The site on cyclic pyranopterin monophosphate synthase MoaC, from an Elusimicrobiota bacterium, posed a mixed chemical problem: a lysine-rich loop and a strand lay beside helices that interspersed acidic and hydrophobic side chains. A nanobody had to cover this surface while compensating any polar groups it shielded from water. All structures and binding effects described here were computed, not measured.

Target sequence: MIDISKKKITKRRAVAEGIIILTPQIINDIKNKKVPKGDVLSFAESAALLAVKNTPNVLPHCHPVKITKAKLNFEIKNDSIKVSCEVEGFDRTGFEMEALYGVAVSLLTIYDMCKVYKKEIKISQIYLKEKSK

Starting nanobody: QVQLQESGGGLVQAGGSLRLSCAASGTISSDYSMGWYRQAPGKEREFVATIFVLGATLYADSVKGRFTISRDNAKNTVYLQMNSLKPEDTAVYYCAVRLIRYGSTYRSEEYWGQGTQVTVSS

The predicted pose of the binder on its target:
């Protein structure tokens, strides 16, 4: 773990994004709540929020951080979903790993709930979109 | 606008049980999930349990097997049955509702209650 004792506590923000490739049929069933395991995006939102808060316990080089805001958004395309995770707070280090992990867990949750369709499902991208201060 | 009122908190000895209730009122025109969070003095608010639109549940690991969330859709009320209570369960318990909308984006809007105190003595 990097020594951050000399860094200032400042307001910091990170936004991560990711994309899961599905099928038009799976997309339709998500929107109409026909997926057998439940409401996919509501579940993914909750799982991601828990993951954001749990990031230092999973990633050994991450410091515990003081998060004041975490927000998920899901854009629904014909055969894909784009997830974004925004994390804000006040600390000596940034929230890029919290935002990235939130995206990752949301995409894994979508994958897990949709794998019953036995179609090719692909997490195609996970990336940091922006970070400040 | 949605308003939430928690009830059922109080003082209980370790190993005891409490049942929390949260009634939602106001304009509820969309699908929603309901849940419980808690905040101990000097700690951050933490997730306890959620019941989703279609009845699936999610629990924090610290409460699995001891707490049960349920809902009565006719009354727009969620319950938290808390068994085998421990001193570390001492907190203010907050009810939350998440209103859900599907379109070209998934959106949710979150409403919170005022909280009810649960105190577990050793």
């Amino acid at each position: 773990m990097i020594d951050i004792s000399k860094k200032k506590i400042t307001k910091r923000r990170a936004v991560a994004e990711g994309i899961i490739i599905l099928t038009p049929q799976i997309i339709n069933d998500i929107k109409n709540k026909k997926v057998p395991k439940g409401d996919v995006l509501s579940f993914a939102e909750s799982a991601a929020l828990l993951a954001v808060k749990n990031t230092p316990n999973v990633l050994p080089h991450c410091h515990p951080v003081k998060i004041t805001k975490a927000k998920l958004n899901f854009e629904i395309k014909n055969d894909s979903i784009k997830v974004s995770c925004e994390v804000e707070g006040f600390d000596r280090t940034g929230f890029e790993m919290e935002a990235l992990y939130g995206v990752a867990v949301s995409l894994l949750t979508i994958y897990d709930m949709c794998k019953v369709y036995k179609k090719e499902i692909k997490i195609s991208q996970i990336y940091l979109k922006e970070k400040s201060k | 606008q949605v308003q939430l009122q928690e009830s059922g908190g109080g003082l209980v000895q370790a190993g005891g049980s409490l049942r929390l209730s949260c009634a939602a009122s106001g304009t509820i025109s969309s699908d929603y999930s309901m849940g419980w969070y808690r905040q101990a003095p000097g700690k951050e608010r933490e997730f306890v349990a959620t019941i989703f639109v279609l009845g699936a549940t999610l629990y924090a690991d610290s409460v699995k097997g001891r707490f049960t969330i349920s809902r009565d859709n006719a009354k727009n009320t969620v319950y938290l049955q808390m068994n085998s209570l421990k001193p570390e369960d001492t907190a203010v318990y907050y009810c939350a509702v998440r209103l859900i909308r599907y379109g070209s984006t998934y959106r949710s809007e979150e409403y919170w209650g005022q909280g009810t105190q649960v105190t577990v003595s050793s």

Numbering is sequential along each chain, not by an antibody scheme. Each design was made from, and compared with, the best so far, called the template.

Mutating leucine 54 to arginine and alanine 56 to asparagine, both in CDR2, improved predicted binding. Arg54 kept leucine's packing against target Lys33 and Gly38 and added hydrogen bonds to the Lys33 and Val35 backbone. Asn56 bonded to the backbone of target Lys37, which alanine had only grazed. Polar donors probably suited this loop's exposed carbonyls, and both mutations entered the template.

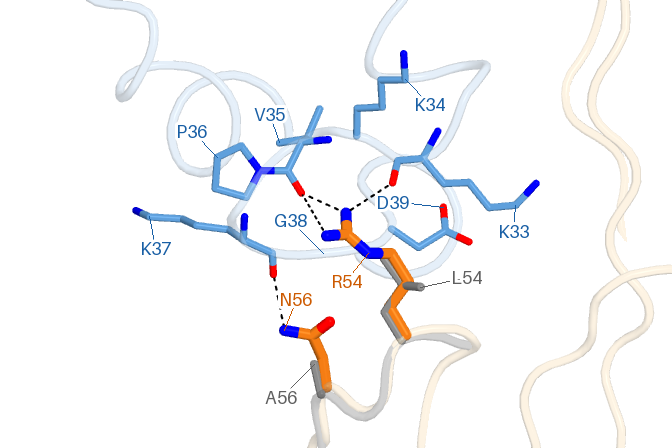
Leucine 54 to arginine and alanine 56 to asparagine, with old side chains gray, new ones orange and target Lys33 through Asp39 blue. Here and below, any dashes link polar atoms that lie close in one sampled model; the text goes by what most predictions agree on, which may be fewer bonds.

In CDR3, tyrosine 102 to methionine with tyrosine 106 to isoleucine was far inferior by the score. Met102 lost the hydrogen bond to target Asp39. Ile106 kept its backbone pairing with target Phe74 but gave up Ser42 and Glu45, and binder Arg98 lost its Glu45 salt bridge. The aliphatic replacements may have covered this surface less well than rings.

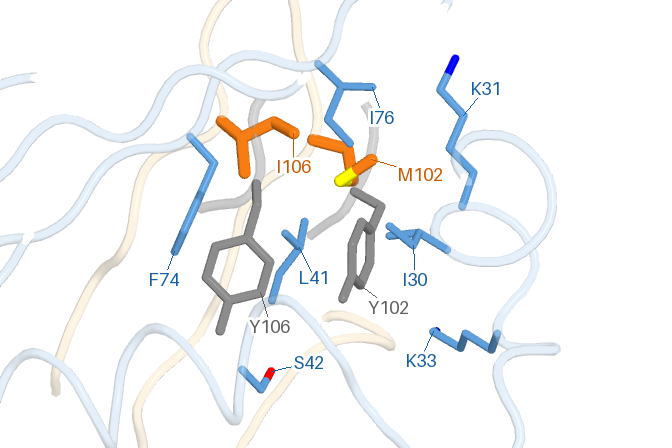
Tyrosine 102 to methionine and tyrosine 106 to isoleucine, near target Leu41, Phe74 and Ile76.

Valine 53 to serine in CDR2 and isoleucine 100 to histidine in CDR3 left predicted binding essentially unchanged. Position 53 still only skimmed target Asp39, while His100 rested more fully on target Ser42, to no evident benefit. The template stayed.

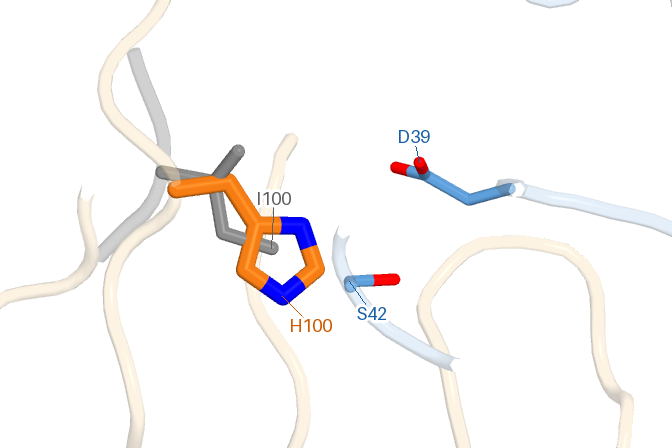
Isoleucine 100 to histidine, beside target Asp39 and Ser42.

Phenylalanine 52 to serine in CDR2, with serine 104 to glutamine in CDR3, greatly reduced predicted binding. No reliable pose emerged. Phe52 had covered target Ser42, Phe43 and Ser46, whereas Ser104 had held target Ile76 through its backbone, so losing the ring seemed the likelier cause, though it was not isolated.

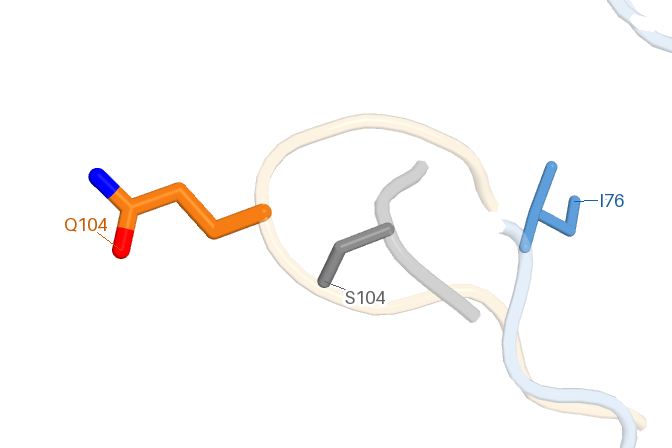
Serine 104 to glutamine, laid onto the template's pose beside target Ile76.

A CDR3 design combining serine 104 to threonine, arginine 107 to proline and serine 108 to asparagine was predicted to bind far more weakly. Its placement was uncertain. Ser108 had hydrogen-bonded to target Glu45, and proline may have distorted the stretch running along the target's strand.

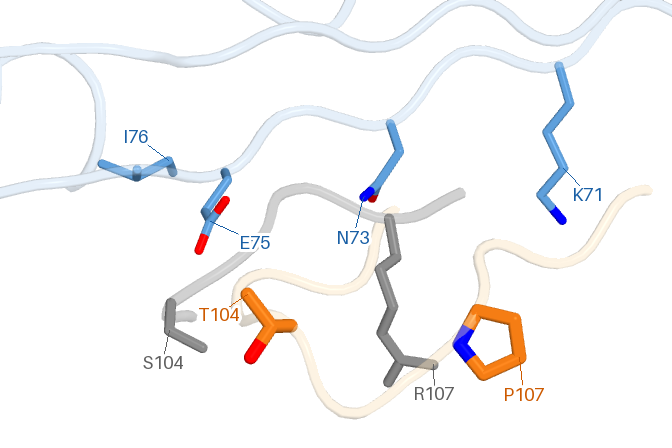
Serine 104 to threonine and arginine 107 to proline, overlaid on the template's pose near target Asn73 and Ile76.

Arginine 98 to glutamate, glycine 103 to glutamine and tyrosine 106 to asparagine, all in CDR3, sharply reduced predicted binding. The nanobody adopted a different pose, with none of the new residues in stable contact. Plausibly, turning the salt-bridge partner of target Glu45 into an acid introduced repulsion, while Asn106 could not replace a ring's packing on target Leu41 and Phe74.

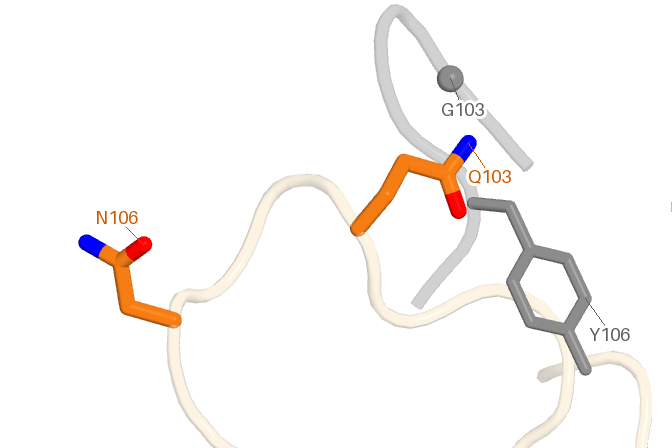
Tyrosine 106 to asparagine and glycine 103 to glutamine, with the template laid onto the new pose and no target residue near enough to draw.

Aspartate 31 to asparagine in CDR1, with arginine 54 to aspartate, was markedly inferior by the score. The complex could not be modelled confidently. Neutralizing Asp31 removed the charge that had paired with target Lys33, and Asp54 presumably could not donate arginine's hydrogen bonds to the target loop.

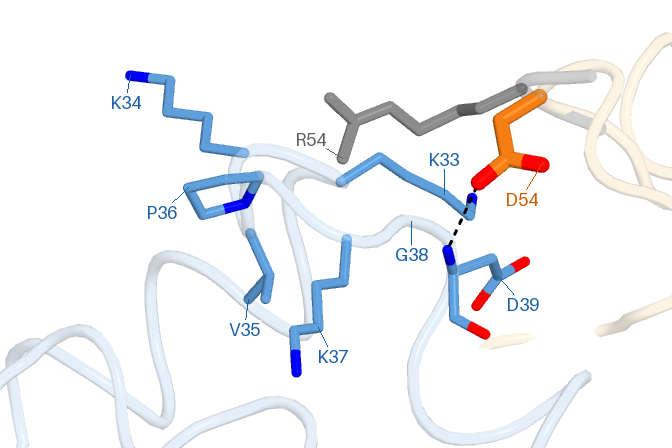
Arginine 54 to aspartate, beside target Lys33 through Asp39.

With serine 104 to aspartate, tyrosine 106 to tryptophan and arginine 107 to threonine, the nanobody was predicted to bind more tightly. Asp104 preserved the backbone pairing with target Ile76. Trp106 lost tyrosine's hydrogen bond to target Glu45 but still lay against Leu41, Ser42, Glu45 and Phe74, suggesting that the ring mattered more than the hydroxyl. Where arginine had merely brushed target Asn73, Thr107 hydrogen-bonded to Lys71, Asn73 and the Leu72 backbone. Elsewhere, target Asp39 exchanged its bond with binder Tyr102 for bonds to the CDR2 backbone. All three mutations were carried forward, their individual contributions unresolved.

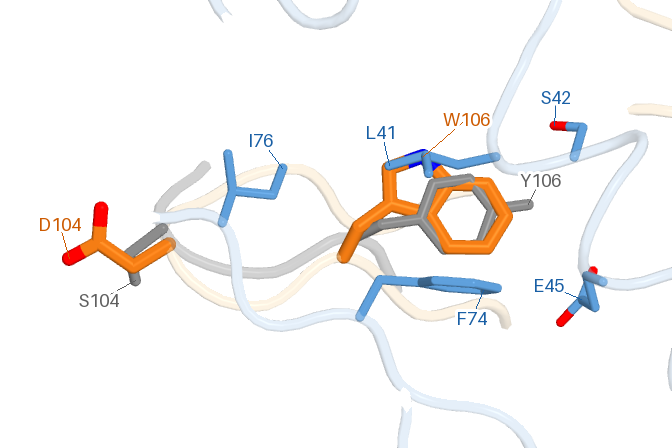
Tyrosine 106 to tryptophan and serine 104 to aspartate, with target Leu41, Glu45, Phe74 and Ile76.

Predicted binding was greatly reduced by arginine 54 to leucine, leucine 58 to glutamine and threonine 107 to glutamine. There was no dependable pose to inspect. Leu58, in CDR2, had been peripheral, so disrupting the hydrogen bonds of Arg54 and Thr107 with the target's loop and strand was a plausible explanation.

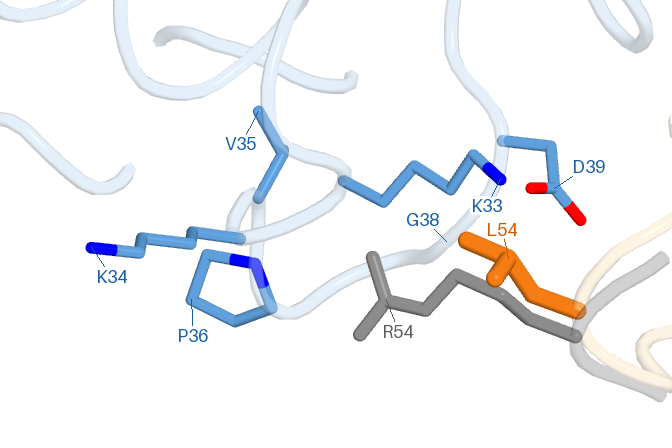
Arginine 54 to leucine, placed on the template's pose near target Lys33, Val35 and Gly38.

Phenylalanine 52 to tyrosine with serine 108 to aspartate proved far inferior by the score, leaving the pose unresolved. The added hydroxyl may have crowded the target helix around Ser42 and Ser46, and Asp108 would have put an acid where serine had bonded to target Glu45.

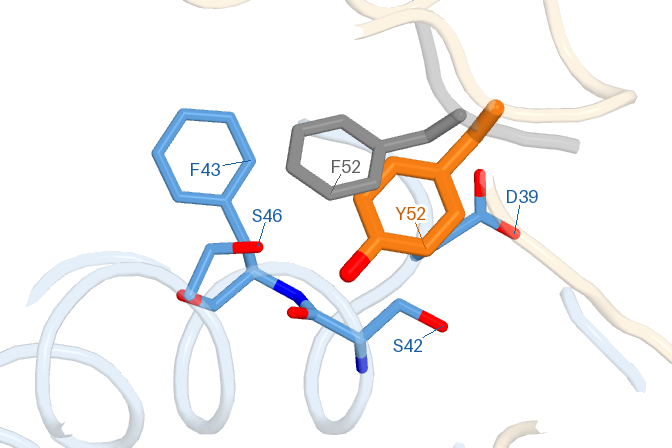
Phenylalanine 52 to tyrosine, overlaid on the template's pose against target Asp39, Ser42, Phe43 and Ser46.

Valine 53 to serine with tyrosine 102 to tryptophan was superior by the score. Tyr102 had leaned on and hydrogen-bonded to target Lys33; Trp102 instead settled against target Ile30, Lys31, Leu41 and Ile76. Ser53 simply retained valine's backbone bond to target Asp39, and had earlier appeared in a neutral design. The larger ring's reach into a mostly hydrophobic patch was therefore the likelier, though unproven, source of the gain. Both mutations joined the template.

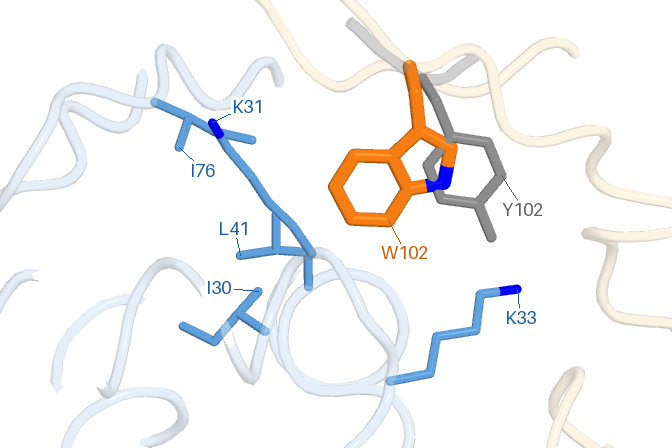
Tyrosine 102 to tryptophan, among target Ile30, Lys31, Lys33, Leu41 and Ile76.

The design with aspartate 31 to arginine and leucine 58 to phenylalanine was predicted to bind much more weakly. Arg31 replaced the salt bridge to target Lys33 with neighbouring positive charges. Phe58 gained packing on target Leu50, but CDR2 lost its backbone bonds to target Asp39, perhaps displaced by repulsion or added bulk.

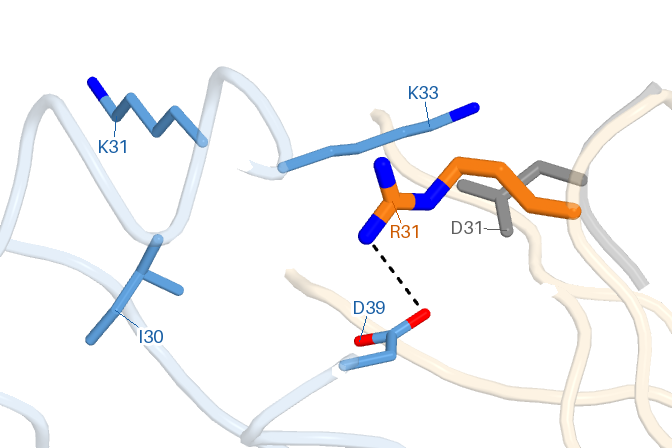
Aspartate 31 to arginine, near target Lys33 and Asp39.

Phenylalanine 52 to leucine, leucine 58 to tyrosine and arginine 98 to lysine strongly reduced predicted binding, and no trustworthy pose remained. Leucine may have covered the target helix less fully than phenylalanine, and lysine, despite its charge, may not have matched arginine's geometry at target Glu45.

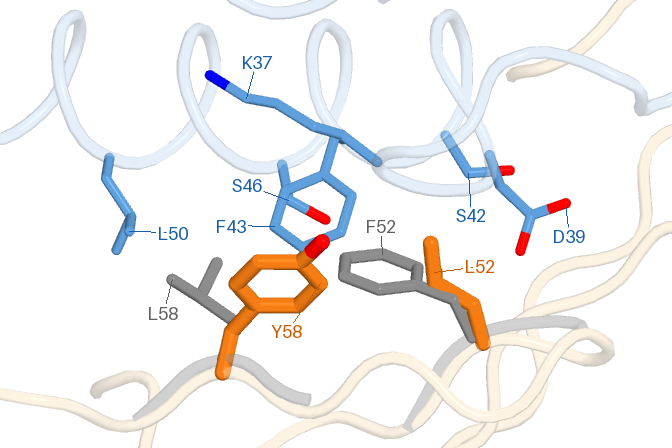
Phenylalanine 52 to leucine and leucine 58 to tyrosine, laid onto the template's pose by target Phe43, Ser46 and Leu50.

Aspartate 31 to glycine, tryptophan 106 to arginine and threonine 107 to phenylalanine made a design far inferior by the score. It could not be placed reliably, probably because it sacrificed the side chains that paired with target Lys33, covered Leu41 and Phe74, and bonded to Lys71 and Asn73.

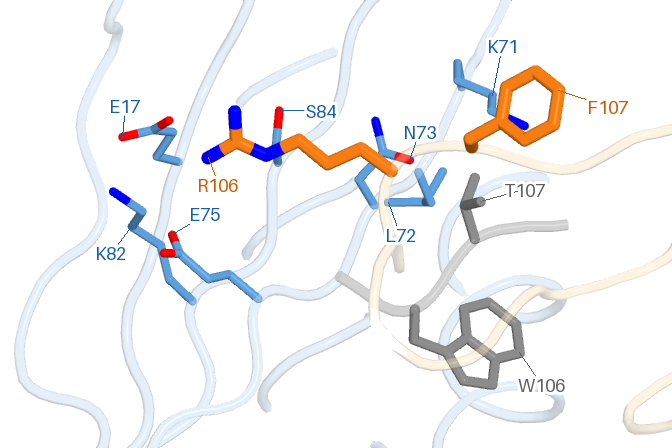
Tryptophan 106 to arginine and threonine 107 to phenylalanine, superimposed on the template's pose near target Lys71, Asn73 and Glu75.

After phenylalanine 52 to leucine, threonine 57 to isoleucine and serine 108 to arginine, predicted binding was much reduced and the pose uncertain. Thr57, in CDR2, had scarcely reached target Phe43, so suspicion fell on the missing Phe52 ring and on arginine's bulk beside target Glu45 and Lys71.

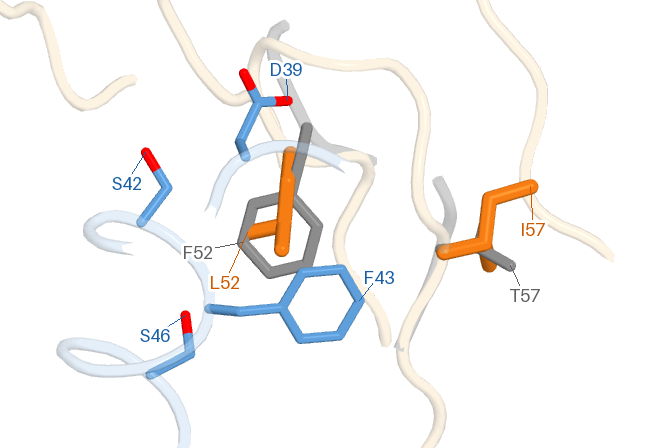
Phenylalanine 52 to leucine and threonine 57 to isoleucine, set on the template's pose near target Ser42, Phe43 and Ser46.

The best design was the template carrying Ser53, Arg54, Asn56, Trp102, Asp104, Trp106 and Thr107. It was far superior to the start by the score, with a confidently modelled interface.

Final sequence: QVQLQESGGGLVQAGGSLRLSCAASGTISSDYSMGWYRQAPGKEREFVATIFSRGNTLYADSVKGRFTISRDNAKNTVYLQMNSLKPEDTAVYYCAVRLIRWGDTWTSEEYWGQGTQVTVSS

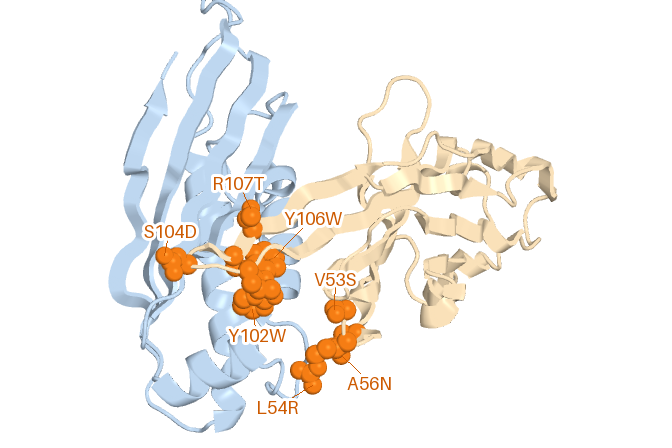
The whole final complex, with the target pale blue, the binder pale orange and side chains that differ from the start as orange spheres.

The predictions favored an aromatic core on the binder: Phe52 on the target helix, Trp102 against target Ile30, Leu41 and Ile76, and Trp106 over target Leu41 and Phe74. Around it, they favored binder donors Arg54 and Asn56 facing the target loop's backbone, Asp31 paired with target Lys33, and Arg98 paired with target Glu45. Along the target strand, they favored backbone pairing from binder positions 104 and 106, followed by small hydroxyl side chains at 107 and 108. Although mutations were never tested singly, the predictions argued against removing those rings, replacing Phe52 even conservatively, enlarging positions 107 and 108, or facing target Lys33 or Glu45 with a like charge from binder position 31, 98 or 108.